# Side-chain chemistry at the interface between a minibinder and TonB

An exposed β-strand poses a double chemical problem: a binder must satisfy its backbone hydrogen-bonding groups while accommodating the mixture of apolar, polar and charged side chains around them. The site studied here, on the energy transducer TonB from *Thiomicrorhabdus indica*, offered such strands, flanked by helices, to an 89-residue minibinder. All structures and binding effects, however plausible, were computed rather than measured.

Target sequence: MSSQKMVQKTKPLKPKYSAKQVMSAEQAYLSELRRQIMRYAQDSYPRRAKRRHWEGEVVVSFVLNRDGTISNVTLVNSSQREILDKAALSIFTEQMKKRFKAFPPEIQRQNWNISVPVNYHLR

Starting binder: QDLPYEVEEEGDRLIFYFPYPKSSRGFELKDGRMYFELDGKLYKARYERLGDRYRVTILDVDDPERVKEKFVSILRSLANSIYLFNKLQ

The two are predicted to dock like this:
């Protein structure tokens, strides 16, 4: 029976962080990301769109890399208004300059594929 | 896991076919338009569901090989993405 007497060489992959620690860090990171995106969306709501009462939801997909860079920014659900669509994309490409913050150590992913709704809604 | 796809060139357009992603709990592609940036140019694409596949037509393609590579990367990102809801407290 015993067999494994020769190859116990690979070190066991023991998690440095508990599942609760990882989940808490991920939730905090995503909450901060979403809040920043929402703030930029409100700041970038086009004046002409506001005057015409144009509202809508744009879904943007992207990859968030471990070093905080953002790649593959893609509009995947149009609001049907090109001015709002371009405003939503500009959040990532111009305001954030394709960058957020690096992952904290509890987040061990190399990248994270994210889709987020950007809402343009008048009070 | 790999997302299989087929691609055709037609004039200045690229046409992709790929399986309808299973998304029972995630985001489903519902709109007829996509936009992505490559090398400073904004590409517009149109997508539609054809039974068990999506067809995406990318317009005004001036570098087919480069655009193919970019779009394949986008497809893998979409297949693996999570959807952030507005009401994280």
């Amino acid at each position: 029976m015993s067999s494994q007497k020769m190859v116990q060489k690979t070190k066991p992959l023991k998690p440095k962080y508990s599942a609760k620690q990882v989940m808490s860090a991920e939730q905090a990171y995503l909450s901060e990301l979403r809040r920043q995106i929402m703030r930029y969306a409100q700041d970038s709501y086009p004046r002409r769109a506001k005057r015409r009462h144009w509202e809508g939801e744009v879904v943007v997909s992207f990859v968030l890399n471990r070093d905080g860079t953002i790649s593959n920014v893609t509009l995947v659900n149009s609001s049907q208004r090109e001015i709002l669509d371009k405003a939503a994309l500009s959040i990532f490409t111009e305001q954030m300059k394709k960058r957020f913050k690096a992952f904290p150590p509890e987040i061990q992913r190399q990248n994270w594929n994210i889709s987020v709704p950007v809402n343009y809604h008048l009070r | 896991q790999d997302l299989p796809y087929e691609v055709e060139e037609e004039g200045d357009r690229l046409i992709f076919y790929f399986p309808y992603p299973k998304s029972s709990r995630g985001f489903e592609l519902k709109d007829g338009r996509m936009y992505f940036e490559l090398d400073g140019k904004l590409y517009k694409a149109r997508y539609e569901r054809l039974g068990d596949r999506y067809r995406v037509t990318i317009l005004d393609v001036d570098d087919p090989e480069r655009v193919k590579e970019k779009f394949v990367s986008i497809l893998r990102s979409l297949a693996n993405s999570i959807y952030l809801f507005n009401k994280l407290q």

In the starting model, binder Tyr35 paired its backbone with target Leu75, while binder Ile82 and Leu84 paired with the target strand bearing Asn113 and Ser115. Each variant was compared with its parent, the best design at that point.

## The surface around target Val76 and Ser115

Introducing E8K+L78I into the binder increased its predicted affinity, and this variant became the parent. Binder position 8 had no stable target contact with either charge, and Ile78 rested against target Val76 as leucine had. Elsewhere, binder Phe27 gained packing on target Ser115, and binder Lys30 on target Asn77. The β-branched isoleucine may have adjusted the local fit, but neither change was tested alone.

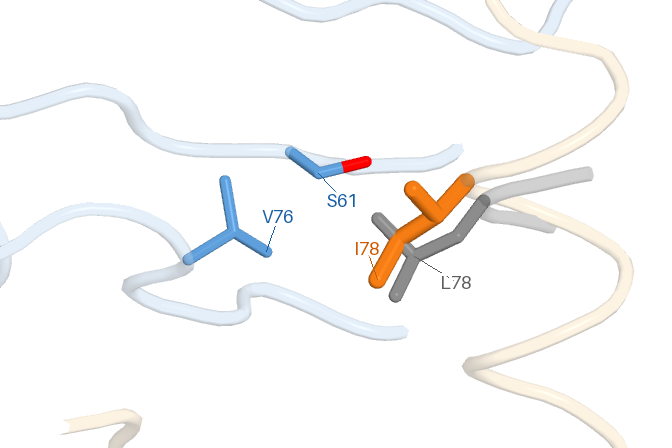
L78I near target Ser61 and Val76, with the old side chain in gray, the new one in orange and target residues in blue. Here and below, any dashes link polar atoms that lie close in one sampled model; the text goes by what most predictions agree on, which may be fewer bonds.

For the F36N+Y47E variant, binding was expected to be far weaker than the parent's. Binder Phe36 had lain against target Thr74, while binder Tyr47 had packed against target Val76 and hydrogen-bonded to its backbone and to Asn77. With both aromatic rings replaced by smaller polar groups, the binder could not be placed reliably. Lost apolar packing was a plausible cause.

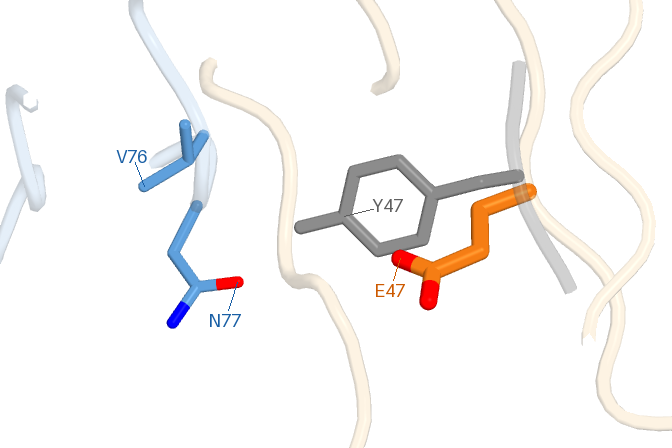
Y47E beside target Val76 and Asn77, with the variant laid onto the parent's pose.

F27Q+I82M was of interest because it was predicted to impair binding. Binder Phe27 had covered target Val59, Val76 and Ser115, whereas glutamine found no lasting partner. Binder Met82 preserved the strand pairing and the contact with target Trp112 but lost that with Ile114. Either loss of hydrophobic contact could have contributed.

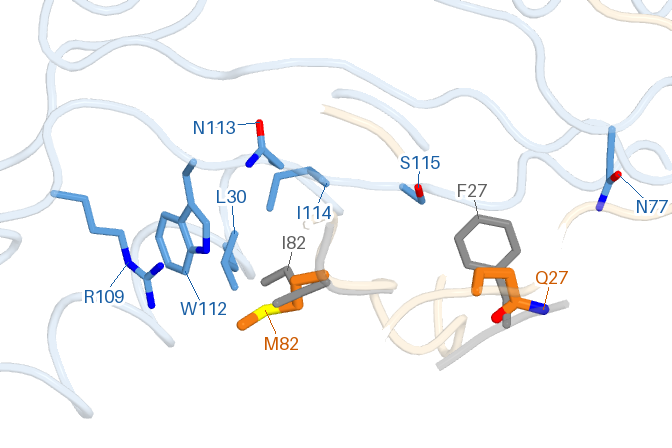
F27Q+I82M among target residues including Asn77, Trp112, Ile114 and Ser115.

## Charged and polar margins of the site

The predicted binding outlook for F85P was positive, and the change was carried forward. Binder Phe85 had only grazed target Arg34, and proline grazed both Arg34 and Pro117. A backbone hydrogen bond also appeared between binder Glu28 and target Asn77. The local contacts explained little, although proline may have stiffened the loop following the paired strand.

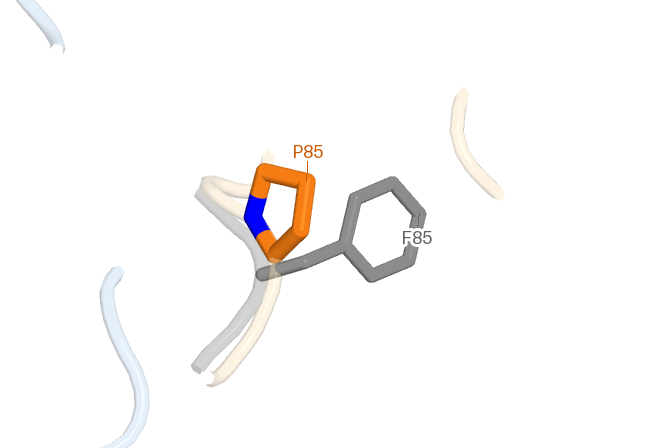
F85P, with no target residue close enough to be drawn.

The computed effect of E37A on binding was strongly negative. Binder Glu37 had formed a salt bridge with target Lys98, whereas alanine, short and uncharged, made no steady contact. The neighbouring binder Phe36 also lost its packing on target Thr74, suggesting that the charge pair helped to seat this strand.

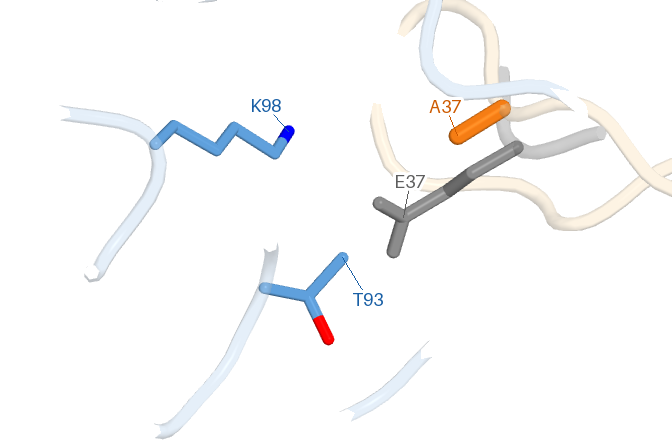
E37A near target Thr93 and Lys98.

Relative to the parent, R33K did not appreciably alter the modelled association and was not retained. Arginine had brushed target Leu75, Val76, Ser78 and Glu82, and lysine skimmed much the same surface. One long, loosely engaged cation apparently served as well as another.

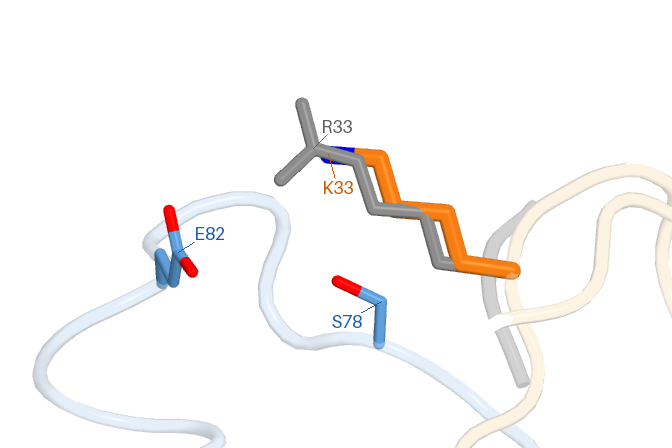
R33K near target Ser78 and Glu82.

Introducing E28D+N80K decreased the binder's predicted affinity. Binder Asp28 lost the backbone hydrogen bond that glutamate had made to target Asn77, while binder Lys80 packed against target Asn113, which asparagine had scarcely reached. Binder Ile74 also lost contact with target Asn72. The losses may have outweighed the gain, but the two changes could not be separated.

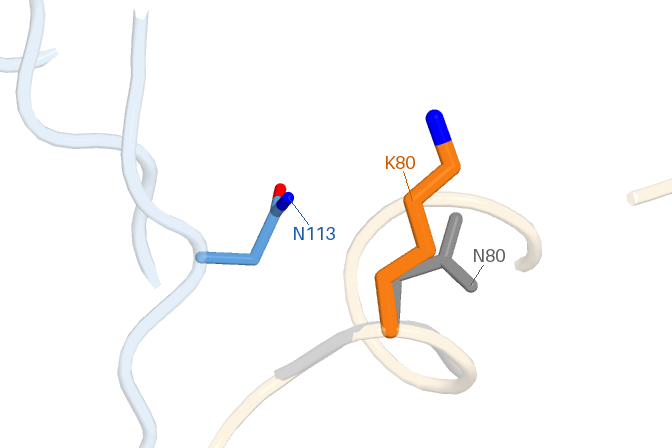
N80K beside target Asn113.

## The strand edge at target Thr74 and Leu75

For E28L+F36M, binding was expected to be much weaker than the parent's. Binder Leu28 gave up the hydrogen bond to target Asn77, and binder Met36 only glanced off target Thr74, where phenylalanine had packed. The salt bridge from binder Lys44 to target Glu82 and the hydrogen bond from binder Ser77 to target Asn72 also disappeared, suggesting a disturbance that spread beyond the changed positions.

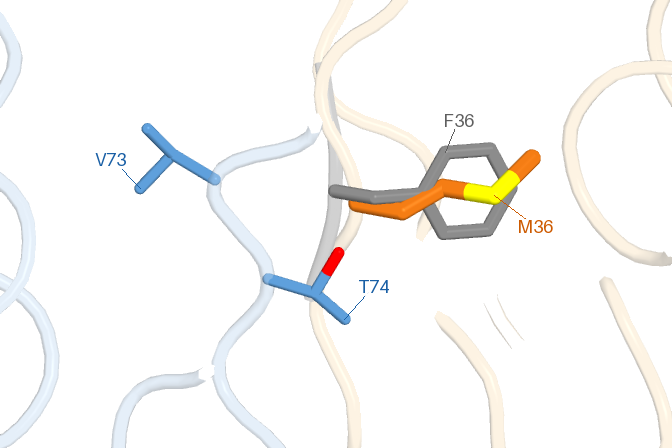
F36M beside target Val73 and Thr74.

R33P merited attention because it was predicted to improve binding, and it entered the parent. Proline settled against target Ser78, replacing arginine's marginal contacts, and binder Tyr35 and Leu42 both gained packing on target Lys86. The compact ring may have fixed the strand in a better-fitting shape. The gain came despite the loss of binder Lys44's salt bridge to target Glu82 and binder Tyr47's hydrogen bond to target Val76, so neither appeared essential.

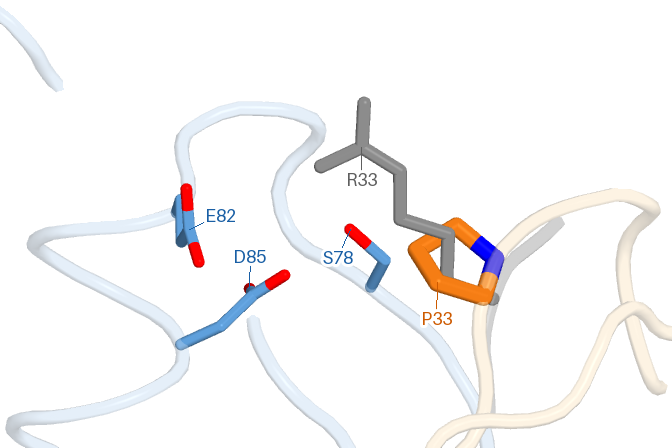
R33P near target Ser78, Glu82 and Asp85.

The predicted outlook for Y35E was negative. Glutamate kept tyrosine's backbone pairing with target Leu75 and its packing on Leu75 and Leu89, but lost the contact with Lys86. Binder Leu29, Met34 and Phe36 also lost packing on the target strand. A carboxylate probably suited this patch poorly, given its leucines and the nearby target Glu82 and Asp85.

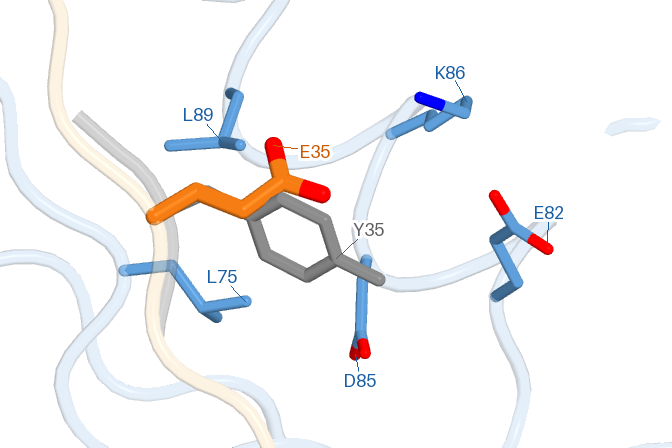
Y35E among target Leu75, Glu82, Asp85, Lys86 and Leu89.

The modelled effect of F36K on binding was severely negative. Lysine made no stable contact in place of phenylalanine's packing on target Thr74, and the adjacent backbone pairing between binder Tyr35 and target Leu75 was lost. This single change suggested that the aromatic ring supported the strand pairing, consistent with the earlier variants that carried asparagine or methionine here.

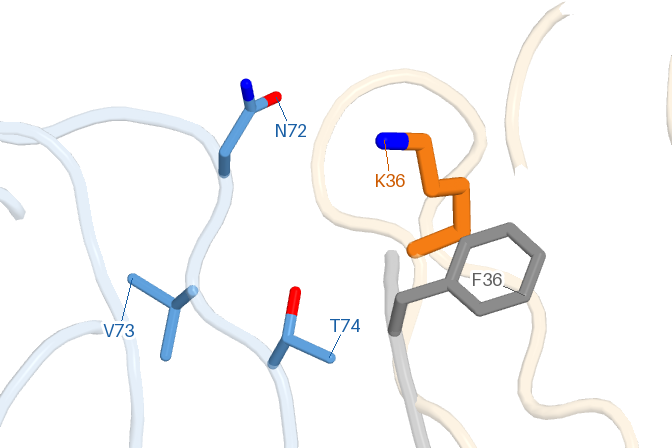
F36K near target Asn72, Val73 and Thr74.

## The paired strands and outlying loops

Relative to the parent, P4E left the predicted association essentially unaltered and was not kept. Neither proline nor glutamate engaged the target steadily from this loop near the binder's N-terminus.

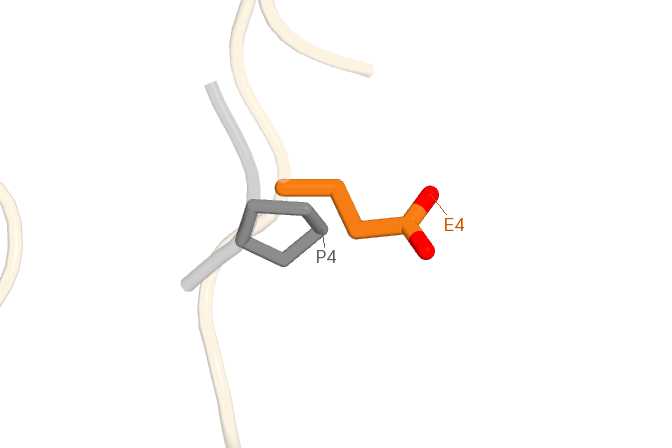
P4E, with no target residue near enough to be shown.

Introducing I82K left the computed affinity about the same, and the parent stood. Lysine maintained the backbone hydrogen bonds to target Asn113 and Ser115 and the packing on Trp112, while exchanging Ile114 for Leu30. Its methylene chain probably substituted for isoleucine's apolar surface. This tolerance hinted that F27Q had been the costlier part of F27Q+I82M, without proving it.

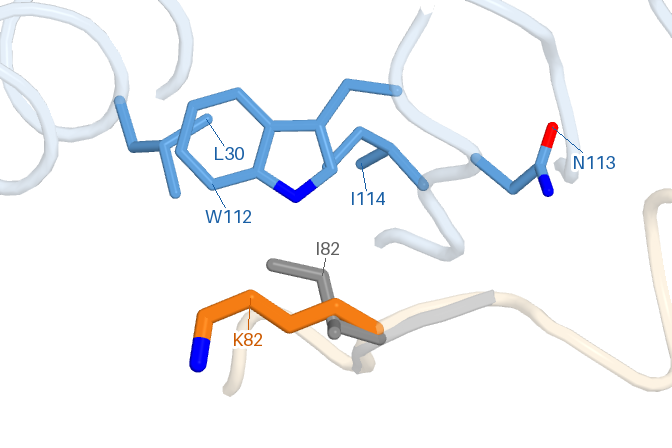
I82K among target Leu30, Trp112, Asn113 and Ile114.

For the Y35L variant, binding was expected to be far weaker than the parent's. Tyrosine had paired with target Leu75 and packed against Leu75, Lys86 and Leu89. The variant adopted a different pose, in which binder Leu35 paired with target Ser115 and lay against Leu30, Arg34, Ile114 and Val116. Hydrophobicity alone thus seemed insufficient at the original site, where tyrosine's reach and flat ring may have supplied a fit that neither leucine nor glutamate matched.

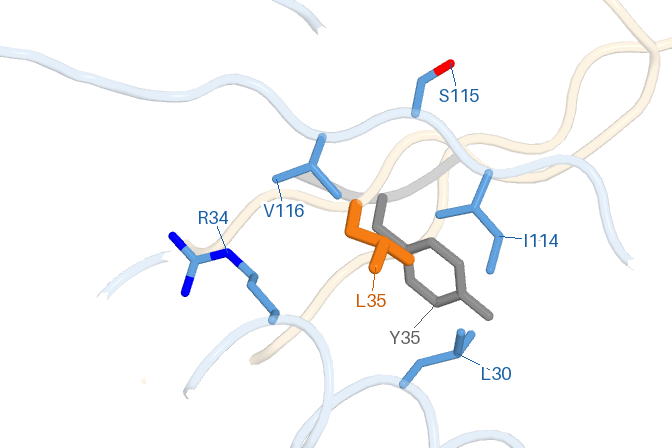
Y35L near target Leu30, Arg34, Ile114, Ser115 and Val116, with the parent laid onto the new pose.

## The binder helix and the periphery

N80D was informative because it did not shift predicted binding, and it was not adopted. Aspartate, like the similarly shaped asparagine, made only slight contact with target Asn113, so the added charge presumably had little to act on.

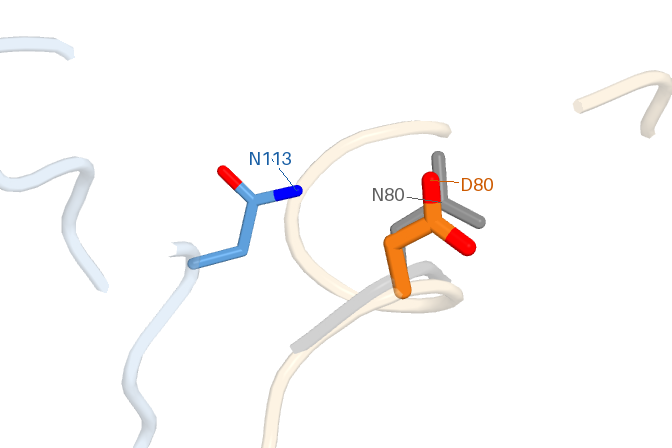
N80D beside target Asn113.

The computed outlook for I78V was neutral, and isoleucine stayed. Valine preserved the packing on target Val76, suggesting that a smaller β-branched side chain was sufficient.

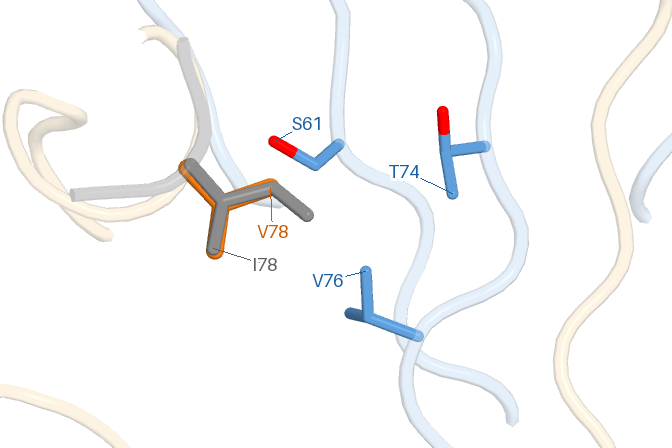
I78V near target Ser61, Thr74 and Val76.

The predicted effect of S23R on binding was neutral, so the parent was retained. Neither serine nor the much longer arginine found a steady target partner from this binder loop.

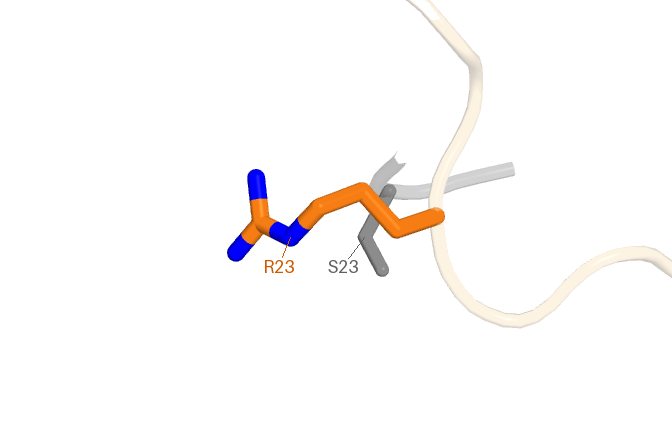
S23R, with no target residue within drawing distance.

Relative to the parent, I78V+N80D did not noticeably alter the modelled association. Binder Val78 still rested on target Val76, and binder Asp80 remained at the fringe of target Asn113. Changes that had been tolerated separately brought no evident advantage together.

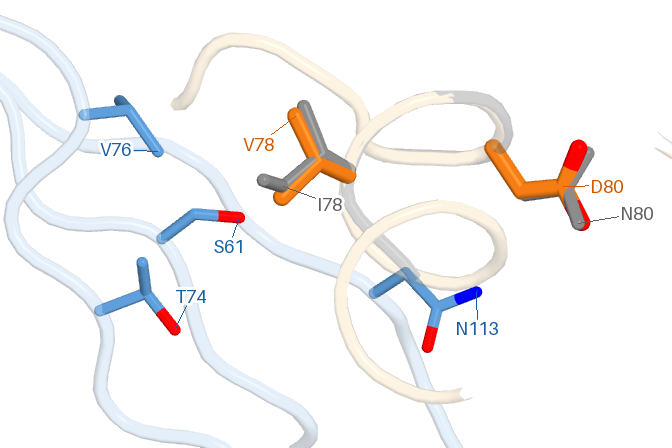
I78V+N80D near target Ser61, Thr74, Val76 and Asn113.

## The interface as a whole

The best design carried E8K+R33P+L78I+F85P. It had a confidently modelled interface and was predicted to bind far better than the starting binder.

Final binder: QDLPYEVKEEGDRLIFYFPYPKSSRGFELKDGPMYFELDGKLYKARYERLGDRYRVTILDVDDPERVKEKFVSILRSIANSIYLPNKLQ

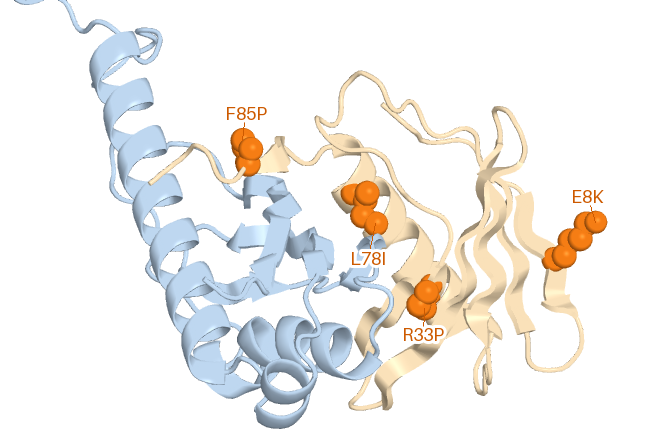
The whole final complex, with the target in pale blue, the binder in pale orange and side chains that differ from the start as orange spheres.

The predictions favored a binder that paired with both target strands, through binder Tyr35 at target Leu75 and through binder positions 82 and 84 at target Asn113 and Ser115. The first region was particularly selective, preferring tyrosine at binder position 35, phenylalanine at 36 against target Thr74, and glutamate at 37 opposite target Lys98. Around it, the favored designs kept binder Phe27 and a β-branched apolar residue at position 78 against target Val76. Proline was preferred at binder positions 33 and 85, the latter making a backbone hydrogen bond to target Arg34 in the final model. Binder position 82 accepted isoleucine or lysine with its pairing intact, and positions 4 and 23 tolerated the charges tried.

The predictions argued against replacing the aromatic residues at binder positions 35 and 36 with polar or aliphatic ones, and against removing the charge at 37. Less certainly, because they were changed only in combination, binder Phe27 and Glu28 also appeared best left in place.